Replacements in a nanobody against a Salinibacterium response regulator

The target is a response regulator transcription factor from Salinibacterium, possibly a single domain of it: MRLGPTVLLLRRQQDVAADTDALLDAGLTRRQADVLIALARTGGSNNELARELGMSESTVKKHLEGVFRVLQVTSRAAAVLQLRELTG

The starting nanobody, numbered sequentially like the target and not by an antibody scheme: QVQLQESGGGLVQPGGSLRLSCAASGSSIRHYNVGWYRQPPGKQREWVATIYRNGKILYADSVKGRFAISRDNAKNTVYLQMNDLKPEDTAVYYCNAVWGEGQSWGQGTQVTVSS

Predicted starting complex, target first:
Amino acid sequence: MRLGPTVLLLRRQQDVAADTDALLDAGLTRRQADVLIALARTGGSNNELARELGMSESTVKKHLEGVFRVLQVTSRAAAVLQLRELTG
Amino acid sequence: QVQLQESGGGLVQPGGSLRLSCAASGSSIRHYNVGWYRQPPGKQREWVATIYRNGKILYADSVKGRFAISRDNAKNTVYLQMNDLKPEDTAVYYCNAVWGEGQSWGQGTQVTVSS
Repeated sequence: MRLGPTVLLLRRQQDVAADTDALLDAGLTRRQADVLIALARTGGSNNELARELGMSESTVKKHLEGVFRVLQVTSRAAAVLQLRELTG
Repeated sequence: QVQLQESGGGLVQPGGSLRLSCAASGSSIRHYNVGWYRQPPGKQREWVATIYRNGKILYADSVKGRFAISRDNAKNTVYLQMNDLKPEDTAVYYCNAVWGEGQSWGQGTQVTVSS
């Protein structure tokens, strides 16, 4: 049985909310979590993330620096891997 | 505002064990991600292990299976149990407490593994 588009969108929204909650529990701010989730989903540049999230490129960079500090990692790839560990 | 003090370092023979302590003051340790780092002689500081405030634990591959990080909220302390120590584990060990807007470091404790 195939689920309709509205149900799939709701399931996607529930997955993002659960990921956000786990990242907040791990010490990230809301905006840091938003940036990391978007990075993991798209692999985008700071510019691309900025456009998606409605913030400046410098603000994205600031949040990623915070993500690296909070997760105790040194790269974007390592941060994405830590997201999988913290949400899995 | 949280202040950290490491202790438990010393001289130990290869194959031996040590337990490092990271005692927090000024704030409850349970609110932070707490990591252990080490700086071997002449090398860059490297990550060892982290206990996140939600209780999740991660280790660097080089210490997995030999080291165990733990937290005792009642004593406001994070521990690093180090077993099967090797000369390569010789370093100054630092703990670090991190929250979304900042971080705090201890002053470090020396671990020396030598015959």

All structures and binding effects here are computed predictions, not measurements.

Step 1. When N33Y is introduced into CDR1 of the starting design, predicted binding declines. Neither version settles into a reliable position on the target, so there are no contacts to explain the decline. The starting sequence remains the working design.

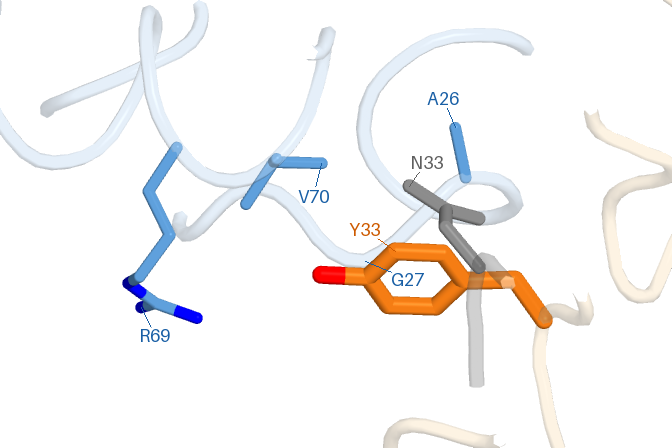
N33Y near target A26, G27, R69 and V70, with the old side chain in gray, the new one in orange and target residues in blue. Throughout, dashed lines are the polar contacts of just the one model drawn; only those that persist from model to model count as bonds in the text.

Step 2. Per the model, L58R in CDR2 probably boosts affinity. With leucine, the nanobody's placement is uncertain. With arginine, a defined complex appears, in which R58 hydrogen bonds to the backbone of target L71 and Q72, where a helix runs into a loop, and both bonds to and rests against target Q82. Arginine's long side chain ends in several hydrogen bond donors, which leucine lacks, and these plausibly anchor the binder. L58R is carried forward.

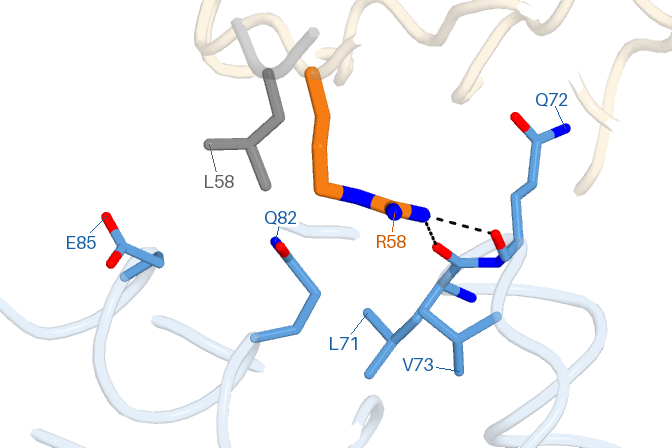
L58R with target L71, Q72, V73, Q82 and E85.

Step 3. Predicted binding by the H31I+Y52F+G102E variant resembles that of the working design. CDR1 position 31 has no lasting target contact with either residue. In CDR2, F52 still lies against target L71 but, lacking the hydroxyl, loses tyrosine's hydrogen bonds to the L71 backbone and Q82. In CDR3, G102 only grazes target R69, and E102 makes no stable contact. Binder K56 gains a salt bridge with target E85. Either the hydroxyl is dispensable or other changes offset its loss. None of the three is kept.

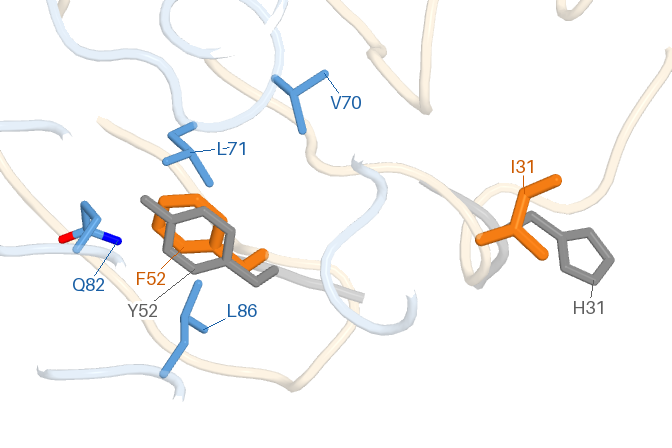
Y52F and H31I, with target V70, L71, Q82 and L86.

Step 4. The computed binding verdict for N33K+R58F+G100D is much worse, and the complex can no longer be placed reliably. In the working design, binder N33 hydrogen bonds to the backbone of target A26 and V70, and R58 holds L71, Q72 and Q82. The backbone of G100, in CDR3, bonds to the target G27 backbone and to Q32 and R69. Phenylalanine cannot make arginine's hydrogen bonds, but with three bonding positions changed together, the loss cannot be assigned to one. The variant is dropped.

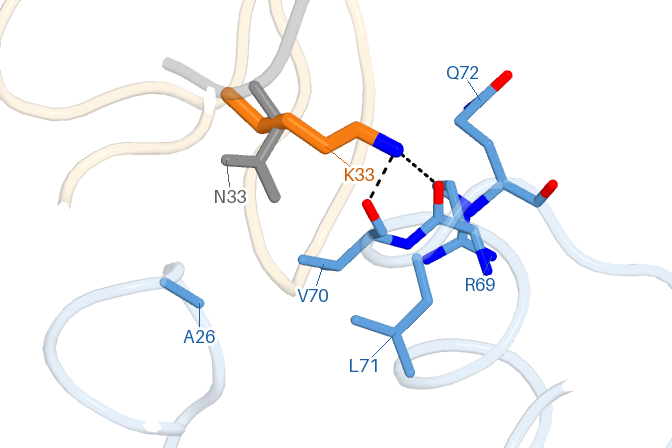
N33K with target A26, R69, V70, L71 and Q72.

Step 5. Against the target, G35F+R58Y+Q103E is predicted to perform far worse than the working design. Again no dependable complex forms. Beforehand, the backbone of G35 in CDR1 bonds to target Q72, and Q103 in CDR3 leans on target R69. A ring at 35 may crowd Q72, and tyrosine probably cannot reproduce the R58 network, although neither effect is isolated. The working design stands.

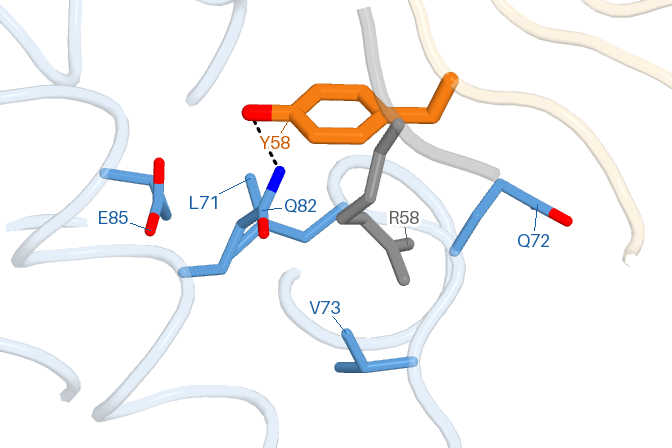
R58Y with target L71, Q72, V73, Q82 and E85.

Step 6. Predicted affinity after W99V in CDR3 stands above that of the working design. The large tryptophan only brushes target G27 and V70, whereas valine sits properly against G27. Binder R53 also comes to rest on target A26 and G27. Because G27 has no side chain, a compact hydrophobic residue may let the binder approach this target loop more closely. W99V joins L58R in the working design.

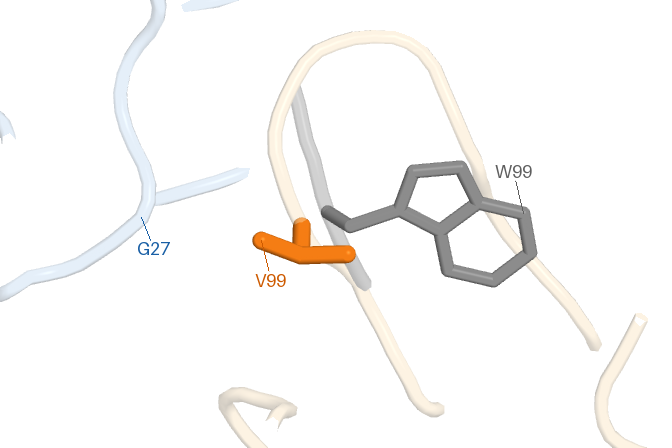
W99V beside target G27.

Step 7. When V98P is introduced into CDR3, modelled binding declines. Proline contacts target R69 and V70 just as valine does, but its neighbours change: binder V99 comes off target G27, and G100 loses its backbone bond to the same residue. New contacts from binder Y52 to target Q82 and from the E101 backbone to target R69 evidently do not compensate. Proline's constrained backbone probably bends CDR3 away from G27. V98 stays.

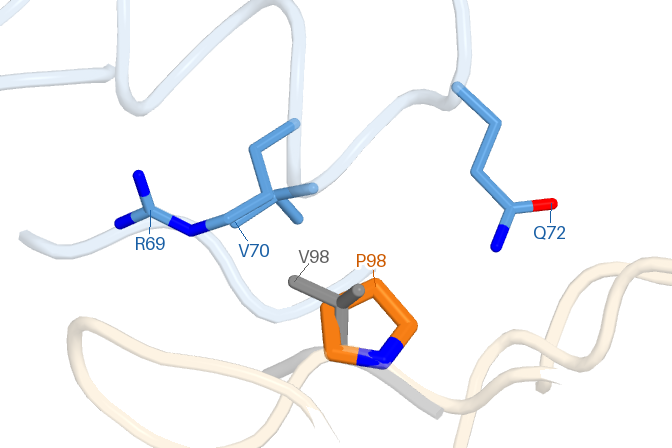
V98P with target R69, V70 and Q72.

Step 8. Per the model, N96S+V99E+E101T, all in CDR3, probably lowers affinity. The shorter S96 gives up asparagine's hydrogen bond to target Q72. E99 only skims target G27 and V70, without valine's close fit. T101 loses glutamate's hydrogen bond to target Q32 and its salt bridge with R69. Elsewhere, binder R53 gains a bond to the target L24 backbone, while R58 stops resting on Q82. Each replacement weakens a contact, so any could contribute, and none is kept.

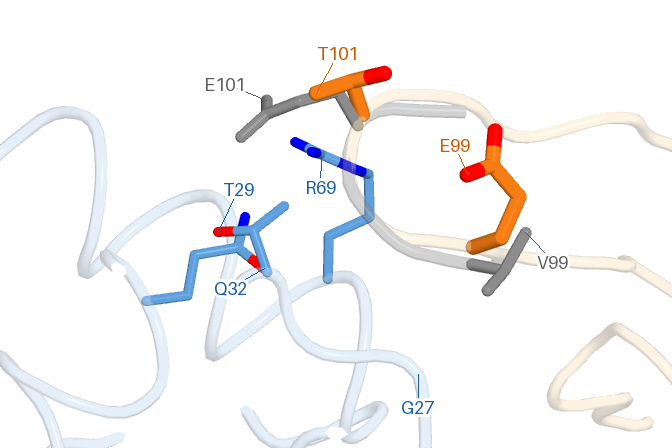
E101T and V99E, with target G27, T29, Q32 and R69.

Step 9. Predicted binding by the H31D variant is about the same as that of the working design. Neither residue at this CDR1 position holds a contact with the target, which probably explains why the added negative charge matters so little. H31 is retained.

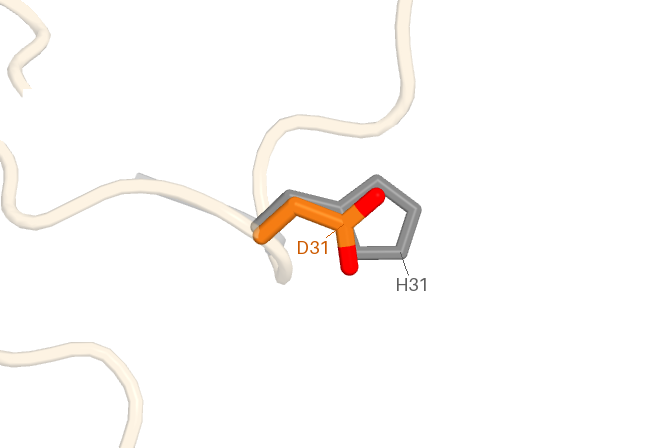
H31D, with no target residue close enough to draw.

Step 10. The computed verdict for Y52D in CDR2 is much worse binding, with no reliable placement on the target. Y52 lies against target L71 and bonds to its backbone and to Q82. Aspartate removes the ring and brings a short, charged group to a hydrophobic contact. Since the variant with phenylalanine holds level in step 3, the ring seems to matter more than the hydroxyl. Y52 stays.

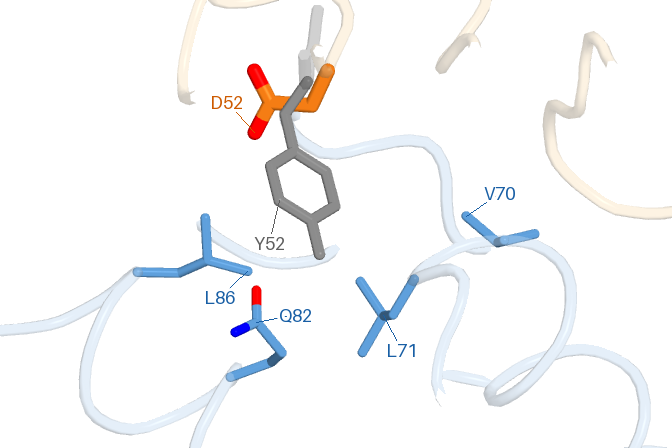
Y52D with target V70, L71, Q82 and L86.

Step 11. Against the target, G100V in CDR3 is predicted to perform worse than the working design. Valine touches target L28 and T29, and its backbone bonds to R69. However, glycine's bond to the target G27 backbone disappears, as does the contact of binder V99 with G27. CDR2 gains contacts, with Y52 reaching target Q82, R53 the L24 backbone and N54 reaching D25, yet the balance is unfavorable. As in step 7, the decline accompanies a loss of grip on G27, which glycine's flexibility may help maintain. G100 stays.

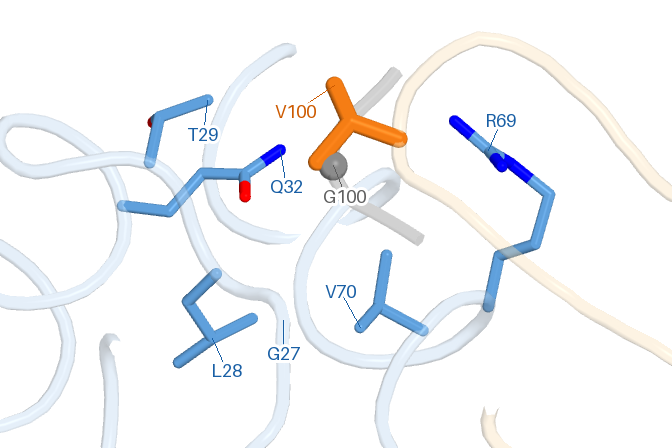
G100V with target G27, L28, T29, Q32, R69 and V70.

Step 12. Predicted affinity after R58N stands far below that of the working design. Asparagine still hydrogen bonds to target Q82, but it no longer lies against that residue or reaches the backbone of L71 and Q72. A new contact between binder Y52 and Q82 does not make up the difference. This single replacement suggests that polarity is not enough at 58, and that arginine's reach to the target backbone is what counts. R58 stays.

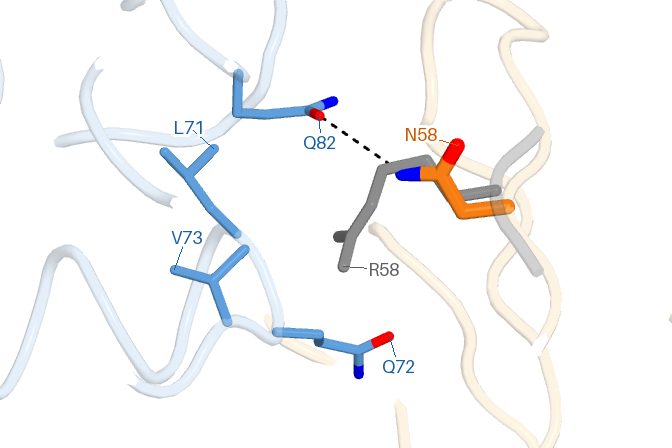
R58N with target L71, Q72, V73 and Q82.

Step 13. When R30G is introduced into CDR1, modelled binding holds roughly steady. Neither residue engages the target consistently, so removing even a long, charged side chain appears to cost little here. The replacement is not carried forward.

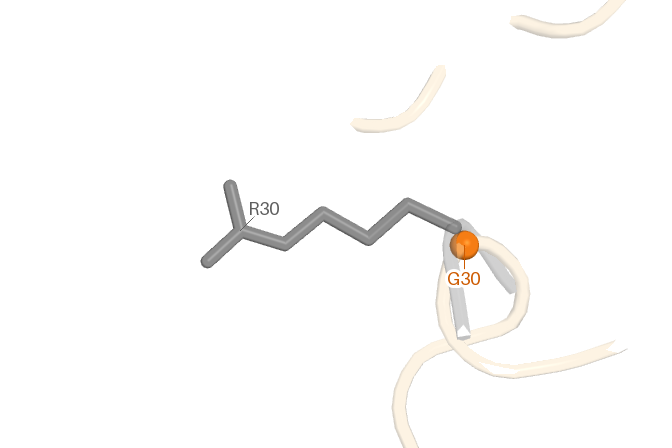
R30G, with no target residue near enough to show.

Step 14. Per the model, T50M+V98A+G102E probably boosts affinity by a large margin. In CDR2, M50 keeps threonine's contact with target Q72 but not its hydrogen bond, and framework W47 now both bonds to and lies against Q72. In CDR3, A98 stays on target R69 and lets go of V70, while position 102 has no lasting contact before or after. Binder Y52 gains target A26 and loses its bond to the L71 backbone. The bond from the binder G35 backbone to Q72 also goes, as does the packing of R53 against target D25.

The binder seems to reseat around Q72, perhaps helped by flexible methionine and smaller alanine. No replacement can take sole credit, and G102E is also part of the neutral variant in step 3. All three enter the working design.

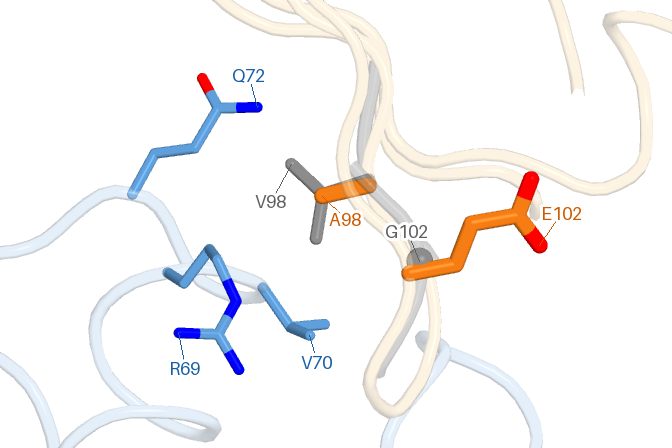
V98A and G102E, with target R69, V70 and Q72.

Step 15. Predicted binding by the G35V variant trails far behind that of the working design. Glycine at this CDR1 position hardly meets target Q72, whereas valine presses against it. Binder W47 loses its bond to Q72, and E101 loses the salt bridge it makes with target K62 in the working design. Binder Y37 gains a bond to Q72, M50 meets target L71 and R53 meets D25, without rescuing the result. A side chain at 35 probably takes room that Q72 needs. G35 stays.

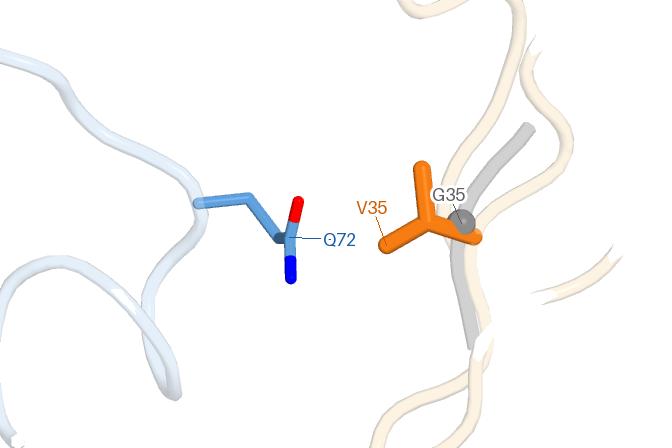
G35V beside target Q72.

Step 16. The computed verdict for M50F+R53K+G100R is much worse binding. F50 contacts target L71 as well as Q72. In CDR2, K53 remains against target G27 but loses arginine's bonds to the L24 and D25 backbone. R100 preserves glycine's backbone bonds to target G27 and Q32 and adds a contact with T29. Elsewhere, binder R58 loses its bond to target Q82, and E101 its salt bridge with K62. The lost polar contacts may outweigh the added packing, but the individual effects cannot be separated. The variant is dropped.

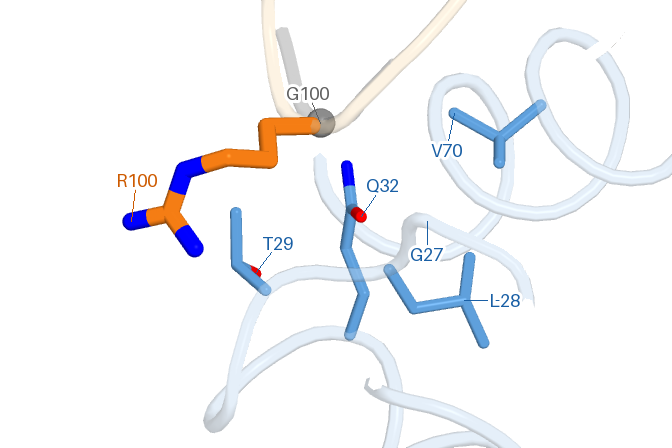
G100R with target G27, L28, T29, Q32 and V70.

Step 17. Against the target, E102V in CDR3 is predicted to perform far worse than the working design. Neither residue has a stable target contact, and the only interface loss is the bond from binder R58 to target Q82. The contacts do not account for so large a drop. An indirect effect on loop shape or overall charge is possible. E102 stays.

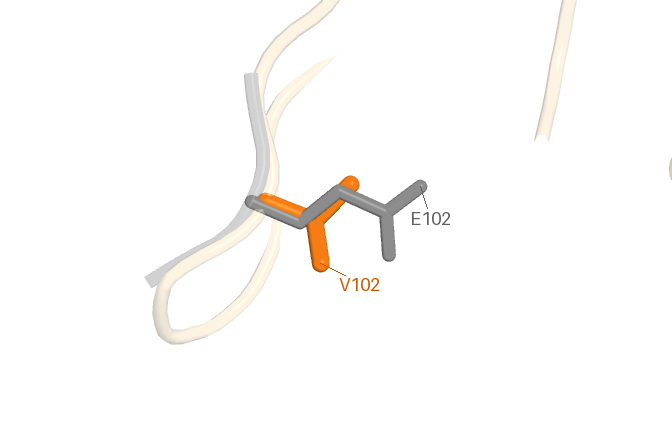
E102V, with no target residue within drawing range.

Step 18. Predicted affinity after G35N+E101Y+Q103K stands far below that of the working design. N35, like glycine, makes only glancing contact with target Q72, but as with V35, the bond to Q72 passes from binder W47 to Y37. Y101 spreads over target T29, Q32, K62 and H63 and bonds to H63, at the cost of the K62 salt bridge. K103 puts a positive charge beside target R69, where glutamine rests without repulsion. Binder N54 gains a contact with target D25. Poorer charge matching and the rearrangement at Q72 are both plausible causes. None of the three is kept.

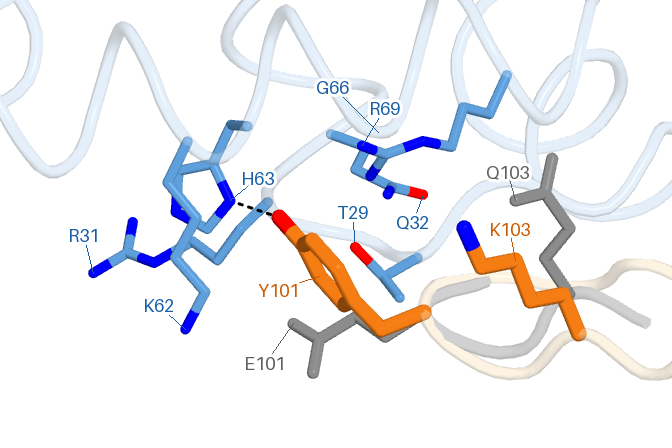
E101Y and Q103K, with target T29, R31, Q32, K62, H63, G66 and R69.

The best design overall comes from step 14 and carries T50M+L58R+V98A+W99V+G102E. It is predicted to bind far better than the start, with a confidently modelled interface.

Its sequence is: QVQLQESGGGLVQPGGSLRLSCAASGSSIRHYNVGWYRQPPGKQREWVAMIYRNGKIRYADSVKGRFAISRDNAKNTVYLQMNDLKPEDTAVYYCNAAVGEEQSWGQGTQVTVSS

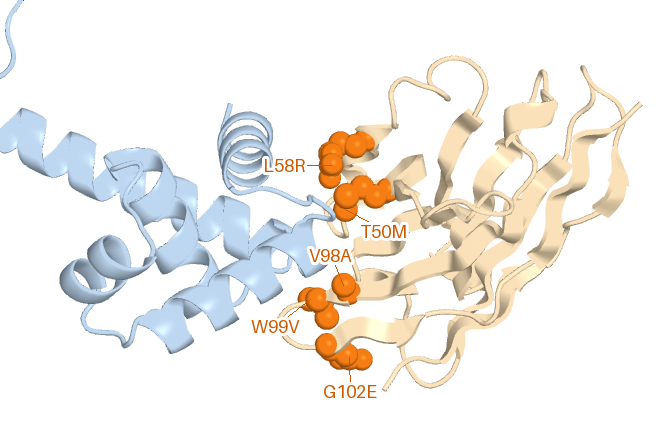
The whole final complex, with the target in pale blue, the binder in pale orange and side chains that differ from the start as orange spheres.

The predictions favor a binder that hydrogen bonds to this target's exposed backbone. The clearest requirement is arginine at binder 58, long enough to join the backbone of target L71 and Q72 with Q82. Beside it, position 52 suits an aromatic ring, with tyrosine covering target A26, L71 and L86 and bonding to Q82. Other backbone bonds come from binder N33 to target A26 and V70, R53 to L24 and D25, and K56 to L86, though their separate worth is untested. Target Q72 is best enclosed by binder Y37, W47 and M50, with glycine at 35 leaving room.

In CDR3, the predictions favor small residues close to the target: A98 against R69, and V99 and G100 against G27. Near the target's positive charges they favor acidic E101, paired with K62, and neutral Q103 beside R69. Glutamate is clearly preferred to valine at 102 despite making no steady contact, while binder positions 30 and 31 tolerate the changes tried. The changes to avoid are a shorter side chain at 58, loss of the ring at 52, added bulk at 35, proline at 98, a side chain at 100 and probably positive charge beside target R69. Extra contacts bring no predicted gain in these variants when they come at the expense of established hydrogen bonds and salt bridges to G27 or K62.